# Reshaping a minibinder against a histidine kinase

Our starting design is a 77-residue helical minibinder that lies with its third helix across a largely hydrophobic face of a histidine kinase. The target sequence may represent just one domain of that protein.

Target: MNLGELVKKKGAEVFSVKAKNTVATALVAMNEKHIGAMLVLDEEGKLAGIITERDLLMVCHKCGEVKYVHELMTAKDKLFCLNPKDSIQDAMKLMTSKKVRHLPILEGDALVGIVSIGDIVKELLEEVEQENKYLNEYITGQNI

Starting binder: SEIEALVEAIKEKIEAYAEENSDWDAVAKWVEENGKEIIEDLQEELGINLYISDEKRKQIMGYIALLKEQAEEEPNQ

In silico complex, binder last:
Amino acid sequence: MNLGELVKKKGAEVFSVKAKNTVATALVAMNEKHIGAMLVLDEEGKLAGIITERDLLMVCHKCGEVKYVHELMTAKDKLFCLNPKDSIQDAMKLMTSKKVRHLPILEGDALVGIVSIGDIVKELLEEVEQENKYLNEYITGQNI
Amino acid sequence: SEIEALVEAIKEKIEAYAEENSDWDAVAKWVEENGKEIIEDLQEELGINLYISDEKRKQIMGYIALLKEQAEEEPNQ
């Protein structure tokens, strides 16, 4: 399974905020969706960065010094990204080697989605469940 | 489901070990060295009989450990 297929399987909805949104807007959105990271888009809808719960925790430390998402986000030029034709194994290697938890999936400049460690764990578990389902059908015999 | 029960048990084991050691390199090594026995013991305790290949076991345990590290350590991506 490649990353494009994984993104389709987990759902087409990509949660994002605009770079010029307030950090309060990002916090509310992240809490409402129960997610730990969001993609940040520019005014043209292109990937500008990623903002995480960790980034938002820094707001309390800086009280009133940071107002906008672009002031806290990890900018696109510092992100590790992958292509929809890359494998889940490629994502695993990159997450491990670079100590990153979320990977934007891009095809050229087009944003396809985001993949997290949680998404990969879920896919691995579904593979185990499917393998056991086949084994049980084989062991108990194919019904007539 | 049985796999969901097993995953929650794995998370609890990793968290308990991490509380005693606080060093995620040590947790990763412990998972690598003991993961097979941990899963076998947990399956017996839970009455679960799932086939999990060695490769898939290492992947699942490794990424559950990384997911728990993520909750406690703070990478920017």
């Amino acid at each position: 399974m490649n990353l494009g297929e994984l993104v389709k399987k987990k759902g087409a909805e990509v949660f994002s905020v605009k770079a010029k949104n307030t950090v309060a807007t990002a916090l509310v959105a992240m809490n409402e969706k129960h997610i730990g990271a969001m993609l940040v888009l520019d005014e043209e809808g292109k990937l500008a960065g990623i903002i995480t719960e960790r980034d938002l925790l820094m707001v309390c430390h800086k009280c009133g010094e940071v107002k906008y998402v672009h002031e806290l986000m990890t900018a696109k030029d510092k992100l590790f990204c992958l292509n929809p034709k890359d494998s889940i194994q490629d994502a695993m290697k990159l997450m491990t080697s670079k100590k990153v938890r979320h990977l934007p999936i891009l095809e050229g400049d087009a944003l396809v989605g985001i993949v997290s460690i949680g998404d990969i764990v879920k896919e691995l578990l579904e593979e185990v469940e499917q393998e056991n389902k086949y084994l049980n059908e084989y062991i108990t015999g194919q019904n007539i | 489901s049985e796999i969901e029960a097993l995953v929650e048990a794995i998370k609890e084991k990793i968290e308990a070990y991490a509380e005693e050691n606080s060093d995620w390199d040590a947790v990763a090594k412990w998972v690598e060295e003991n993961g097979k026995e941990i899963i076998e013991d947990l399956q017996e305790e839970l009455g679960i009989n799932l086939y999990i290949s060695d490769e898939k076991r290492k992947q699942i345990m490794g990424y559950i450990a990384l997911l728990k590290e993520q909750a406690e350590e703070e990478p920017n991506q």

The binder's first helix and the loop before its third meet the target's helix around Leu125 and Val128. Its tail reaches the other way, toward the target's strands at Phe80 and His102. Every structure and change in binding here is computed, and none is measured. Each step makes one or two swaps in the best design so far, which I call the parent.

## Step 1: Phe52 and Trp63

With phenylalanine in place of Ile52 and tryptophan in place of Tyr63, the model says binding is about the same, so we keep the parent. Phe52 touches the target's Val128, as isoleucine does. Trp63 gives up tyrosine's hydrogen bonds to the target's Thr96 and Met92 backbone, but reaches Met95, Ile120 and Leu124. Extra packing may offset the lost bonds.

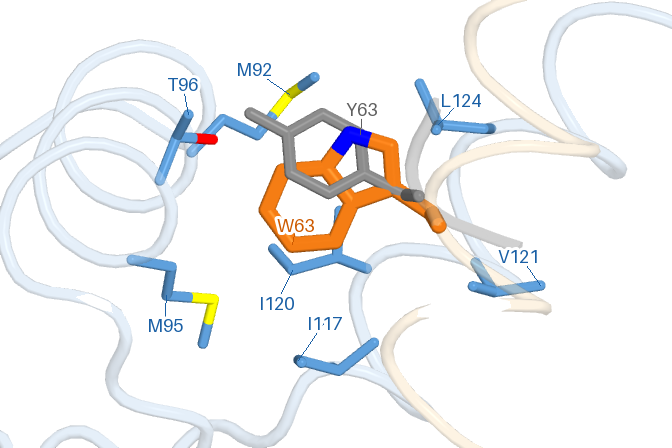
Tryptophan (orange) replaces Tyr63 (gray) among target residues (blue) including Met92, Ile117 and Leu124. Here and below, any dashes link polar atoms that lie close in one sampled model; the text counts only contacts that most of the models share.

## Step 2: Leu3 and Glu67

Leucine in place of Ile3, with glutamate in place of Leu67, improves predicted affinity and gives us a new parent. In the first helix, Leu3 adds the target's Val128 to its contacts with Leu125 and Glu129. In the third, Leu67 only grazes the target's Ile117, whereas Glu67 rests against it and makes a backbone hydrogen bond to Arg101. Either swap could be responsible.

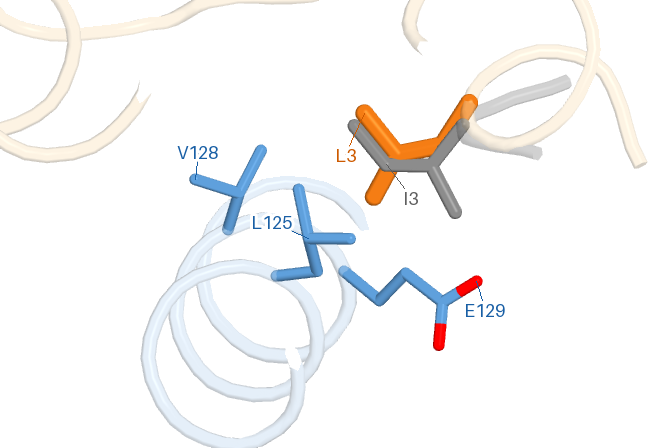
Leucine replaces Ile3 beside the target's Leu125, Val128 and Glu129.

## Step 3: Leu70

I expect leucine in place of Gln70 to strengthen binding, and we carry it forward. In this parent, the glutamine has no lasting contact. Leucine settles against the target's Lys99, Val100 and Arg101, probably because valine and the carbon stems of the charged side chains offer a greasy surface. The tail also gains contacts, Glu74 with the target's Arg54 and Pro75 with its Arg101.

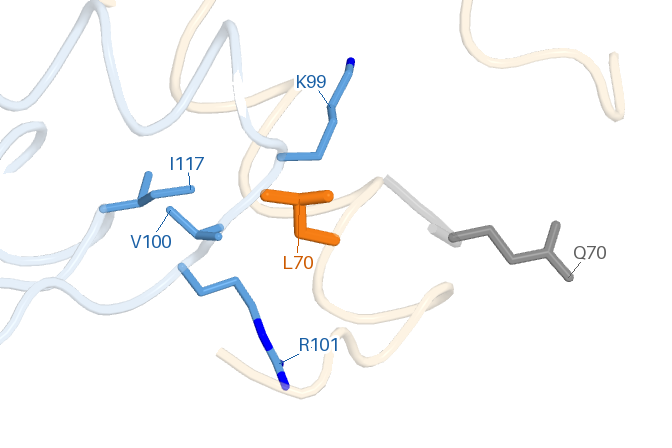
Leucine replaces Gln70 near the target's Lys99, Val100 and Arg101, with the old binder laid onto the new pose.

## Step 4: Met60 and Tyr70

Methionine in place of Ile60 and tyrosine in place of Leu70 leave the modelled interface about as strong, and the parent stays. Tyr70 keeps leucine's partners, reaches the target's Ile117 and hydrogen-bonds to its Met95 backbone. But Met60 loses the target's Leu124, and the binder's Glu69 loses its salt bridge to Lys99. Gains and losses may cancel.

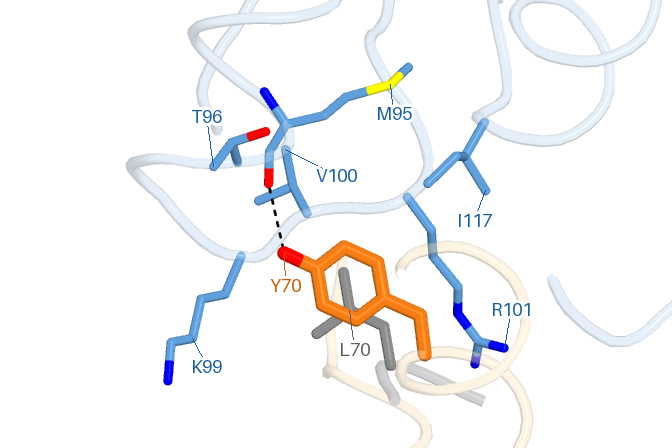
Tyrosine replaces Leu70 near the target's Met95, Lys99, Arg101 and Ile117.

## Step 5: Ala59 and Pro67

Alanine in place of Gln59, with proline in place of Glu67, brings a steep decline in predicted affinity, and we discard both. Alanine hardly reaches the target's Met92 and Leu124, which glutamine covers. Pro67 loses the packing against the target's Ile117, and the binder's Tyr63 lets go of Met92. Proline lacks the backbone NH a helix needs, so I suspect distortion, though the pair prevents us from assigning blame.

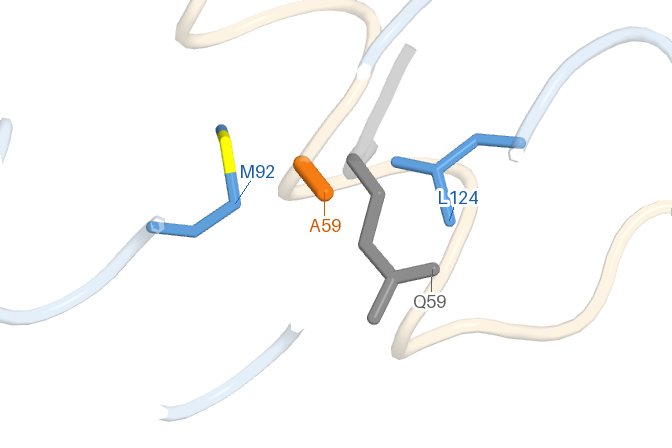
Alanine replaces Gln59 opposite the target's Met92 and Leu124.

## Step 6: Tyr24 and Met63

My expectation is that tyrosine in place of Trp24 and methionine in place of Tyr63 strengthen binding, and this becomes the parent. Position 24, in the second helix, has no consistent target contact either way. Met63 still meets the target's Met92 and Ile117, without tyrosine's hydrogen bonds. The binder's Leu66 now reaches the target's Met95, and Glu67 forms a salt bridge with Arg101. Flexible methionine may let the helix settle, but Tyr24 could also contribute.

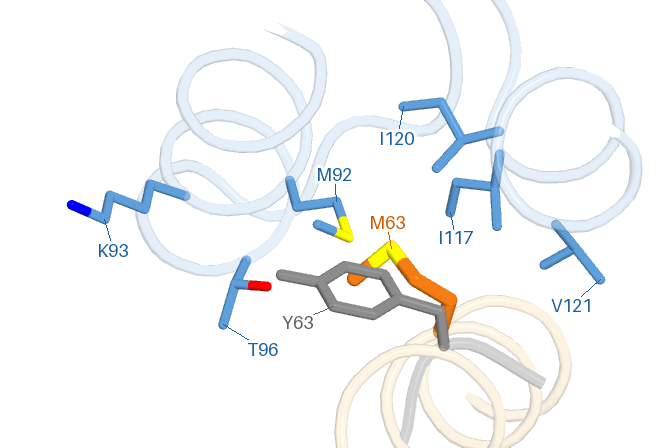
Methionine replaces Tyr63 near the target's Met92, Thr96 and Ile117.

## Step 7: Glu75

The model says glutamate in place of Pro75 weakens the interface, so proline stays. Proline leans on the target's Arg101, while glutamate finds no regular partner. The binder's Glu74 gains a salt bridge to Arg101, but further along, Asn76 releases the target's Thr74, and Gln77 releases Leu79 and Phe80. Proline's stiff ring may be what aims the tail.

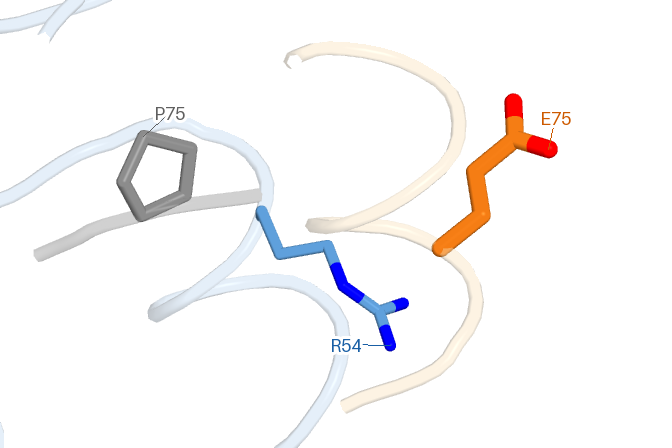
Glutamate replaces Pro75 near the target's Arg54, with the old binder laid onto the new pose.

## Step 8: Asn56 and Gln74

Asparagine in place of Lys56 and glutamine in place of Glu74 give no real departure from the parent's predicted affinity, and neither is kept. Asn56, in the third helix, trades lysine's salt bridge with the target's Glu127 for a hydrogen bond to Glu131, and loses Leu124. Gln74 keeps the packing and backbone hydrogen bond with the target's Arg54, which need no negative charge.

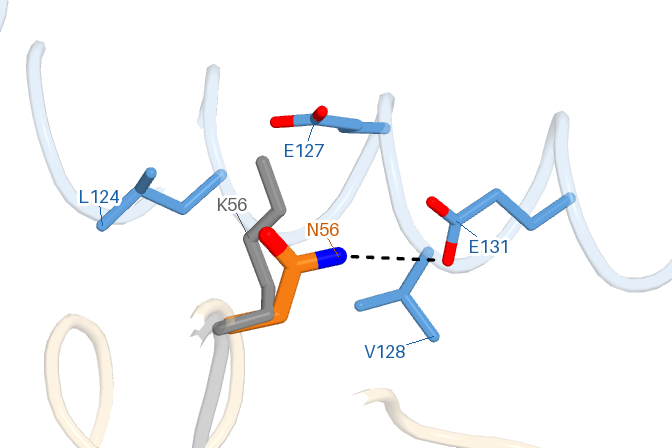
Asparagine replaces Lys56 near the target's Leu124, Glu127, Val128 and Glu131.

## Step 9: His76

I expect histidine in place of Asn76 to leave binding much as it is, so the parent stands. A backbone hydrogen bond to the target's Thr74 gives way to a hydrogen bond with its Asp55, apparently an even exchange.

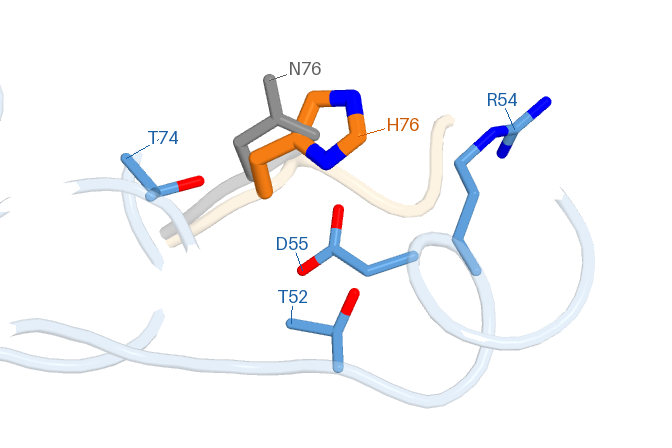
Histidine replaces Asn76 near the target's Asp55 and Thr74.

## Step 10: Ser75

Serine in place of Pro75 weakens the modelled interface and is dropped. Like glutamate, it loses proline's contact with the target's Arg101, and the binder's Asn76 and Gln77 shed the same contacts as before. Serine is small and neutral, which points to the missing proline as the cause, more than to added charge or bulk.

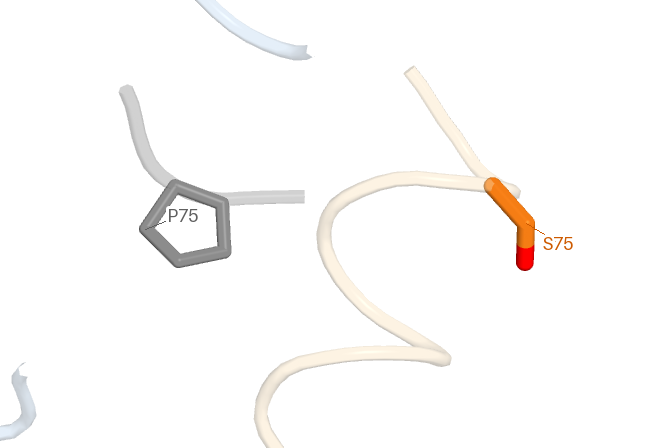
Serine replaces Pro75, with the old binder laid onto the new pose and no target residue close enough to draw.

## Step 11: Thr76

With threonine in place of Asn76, predicted affinity stays level with the parent, which we keep. Threonine loses the hydrogen bond to the target's Thr74 and merely brushes that residue, Ile50 and Thr52. That bond seems to contribute little by itself.

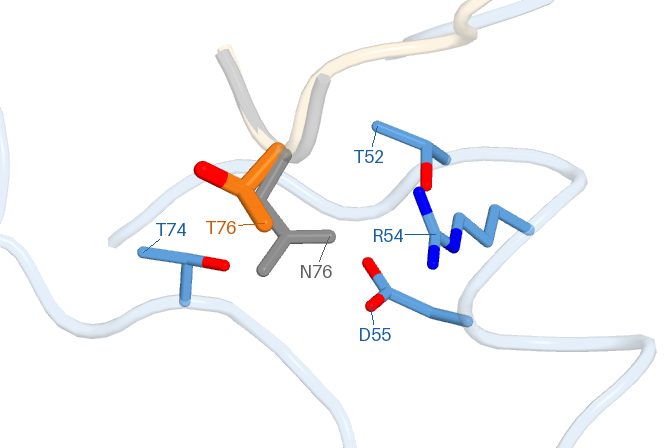
Threonine replaces Asn76 near the target's Thr52 and Thr74.

## Step 12: Ile59 and Met77

I expect isoleucine in place of Gln59 and methionine in place of Gln77 to weaken binding, and we keep neither. Ile59 retains glutamine's partners and adds the target's Gln89. Gln77 ties the tail down through hydrogen bonds to the backbone of the target's Phe80, Arg101 and His102. Methionine, lacking the side-chain amide, moves to the target's Ile35 and Gly36, and the binder's pose shifts. The lost anchor is the likelier cause, though it is not tested alone.

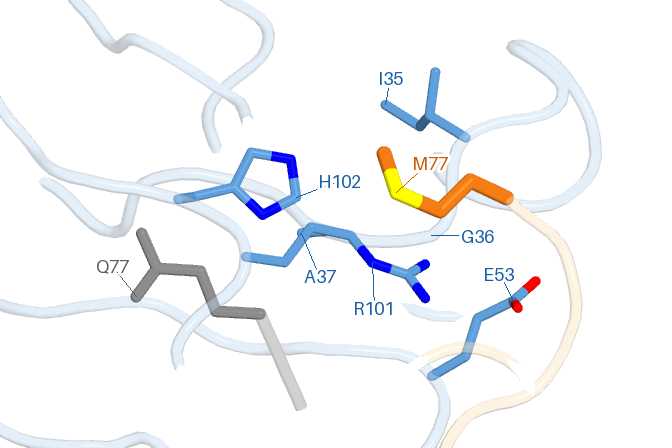
Methionine replaces Gln77 near the target's Ile35, Gly36 and His102, with the old binder laid onto the new pose.

## Step 13: Gln75 and Ser77

The model says glutamine in place of Pro75 and serine in place of Gln77 weaken the interface, so the parent stays. Gln75 makes no stable contact. The short Ser77 hydrogen-bonds to the target's Arg54 and leaves glutamine's whole network behind. Since replacing proline alone is costly, we cannot tell how much serine adds.

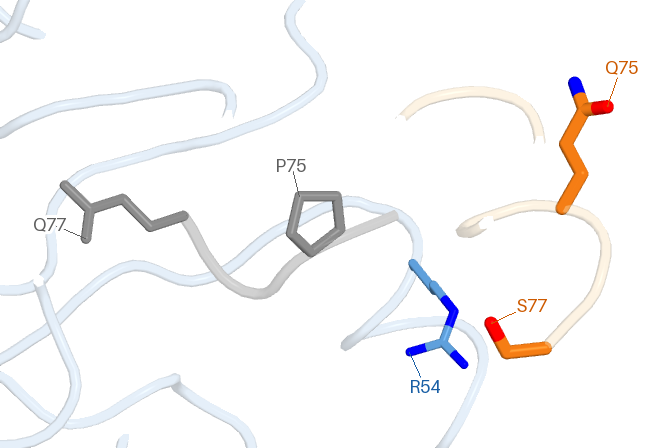
Serine replaces Gln77 and glutamine replaces Pro75 near the target's Arg54, with the old binder laid onto the new pose.

## Step 14: Arg67 and Asp75

Arginine in place of Glu67, with aspartate in place of Pro75, lowers predicted affinity, and both are set aside. Arg67 still touches the target's Ile117, but its positive charge cannot pair with Arg101. Asp75 finds no dependable partner. Charge repulsion is plausible, although losing proline could explain the decline alone.

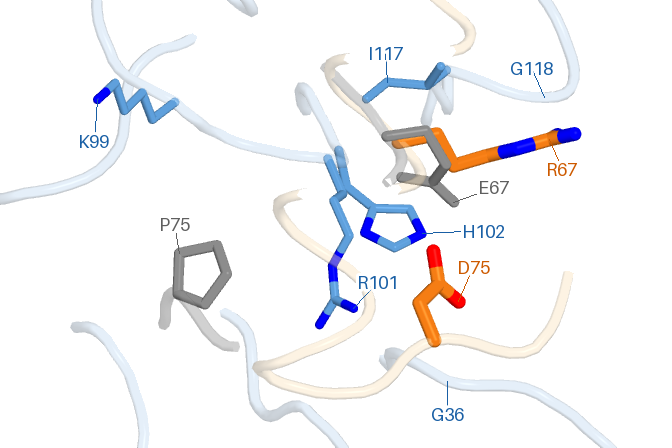
Arginine replaces Glu67 and aspartate replaces Pro75, with the target's Lys99, Arg101 and Ile117 drawn.

## Step 15: Glu59 and Leu60

My expectation is that glutamate in place of Gln59 and leucine in place of Ile60 leave binding essentially unchanged, so neither goes forward. Glu59, shaped like glutamine, still covers the target's Met92 and Leu124. Leu60 keeps Leu125 but loses Leu124, and the binder's Glu67 loses its salt bridge to Arg101. The contacts do not explain why this costs so little.

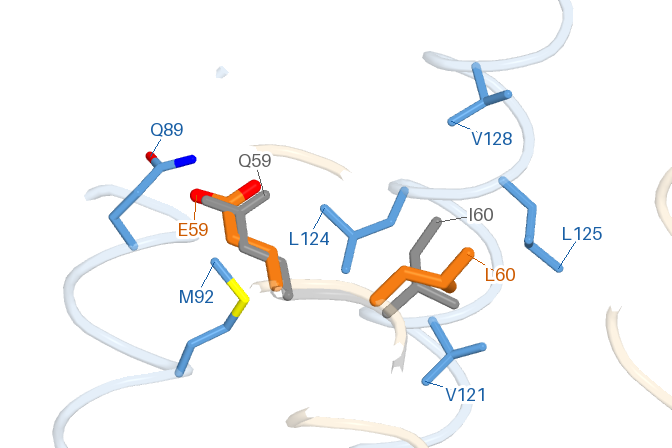
Glutamate replaces Gln59 and leucine replaces Ile60 near the target's Met92, Leu124 and Leu125.

## Step 16: Asn3 and Asp71

Asparagine in place of Leu3 and aspartate in place of Ala71 leave the modelled interface about equally strong, and the parent remains. Asn3 loses the target's Val128 but hydrogen-bonds to Glu129. Ala71, in the third helix, only skims the target's Arg101, while Asp71 forms a salt bridge with it and a backbone hydrogen bond to Arg54. These gains may balance lost packing, including the binder's Val7 against the target's Leu125.

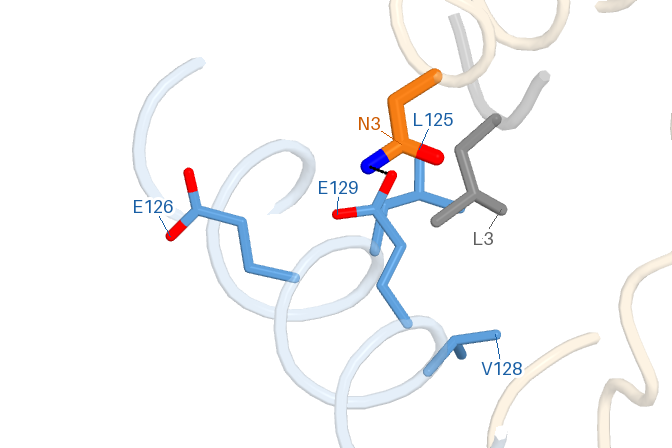
Asparagine replaces Leu3 near the target's Leu125, Val128 and Glu129.

## The resulting design

The best design comes from step 6 and carries Leu3, Tyr24, Met63, Glu67 and Leu70. It is predicted to bind far better than the start, with a confidently modelled interface.

Final binder: SELEALVEAIKEKIEAYAEENSDYDAVAKWVEENGKEIIEDLQEELGINLYISDEKRKQIMGMIALEKELAEEEPNQ

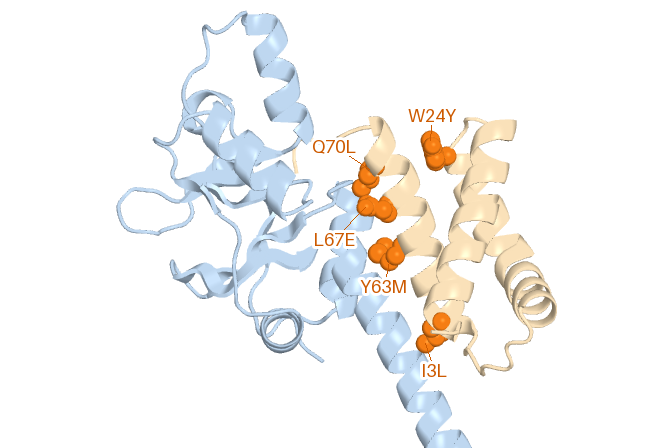
The final complex shows the target in pale blue, the binder in pale orange and the side chains that differ from the start as orange spheres.

## What this target wants

The predictions favor a continuous helix with nonpolar side chains at binder positions 60, 63 and 66, covering the target's Met92, Met95, Ile117, Leu124 and Leu125. Leu3 and Val7 extend that cover, and position 59 seems to need enough length to reach the target's Met92.

At the target's positively charged loop, they favor leucine at binder position 70, the only swap to help on its own, with acidic Glu67 and Glu69 nearby. In the tail, keep Pro75, probably for its shape, and Gln77 for its hydrogen bonds. Positions 52, 56, 74 and 76 appear more forgiving.

The predictions argue against replacing that proline or the terminal glutamine, and most strongly against combining alanine at 59 with proline inside the third helix. Extra contacts at one position are no guarantee of a predicted gain, so watch what the rest of the binder gives up.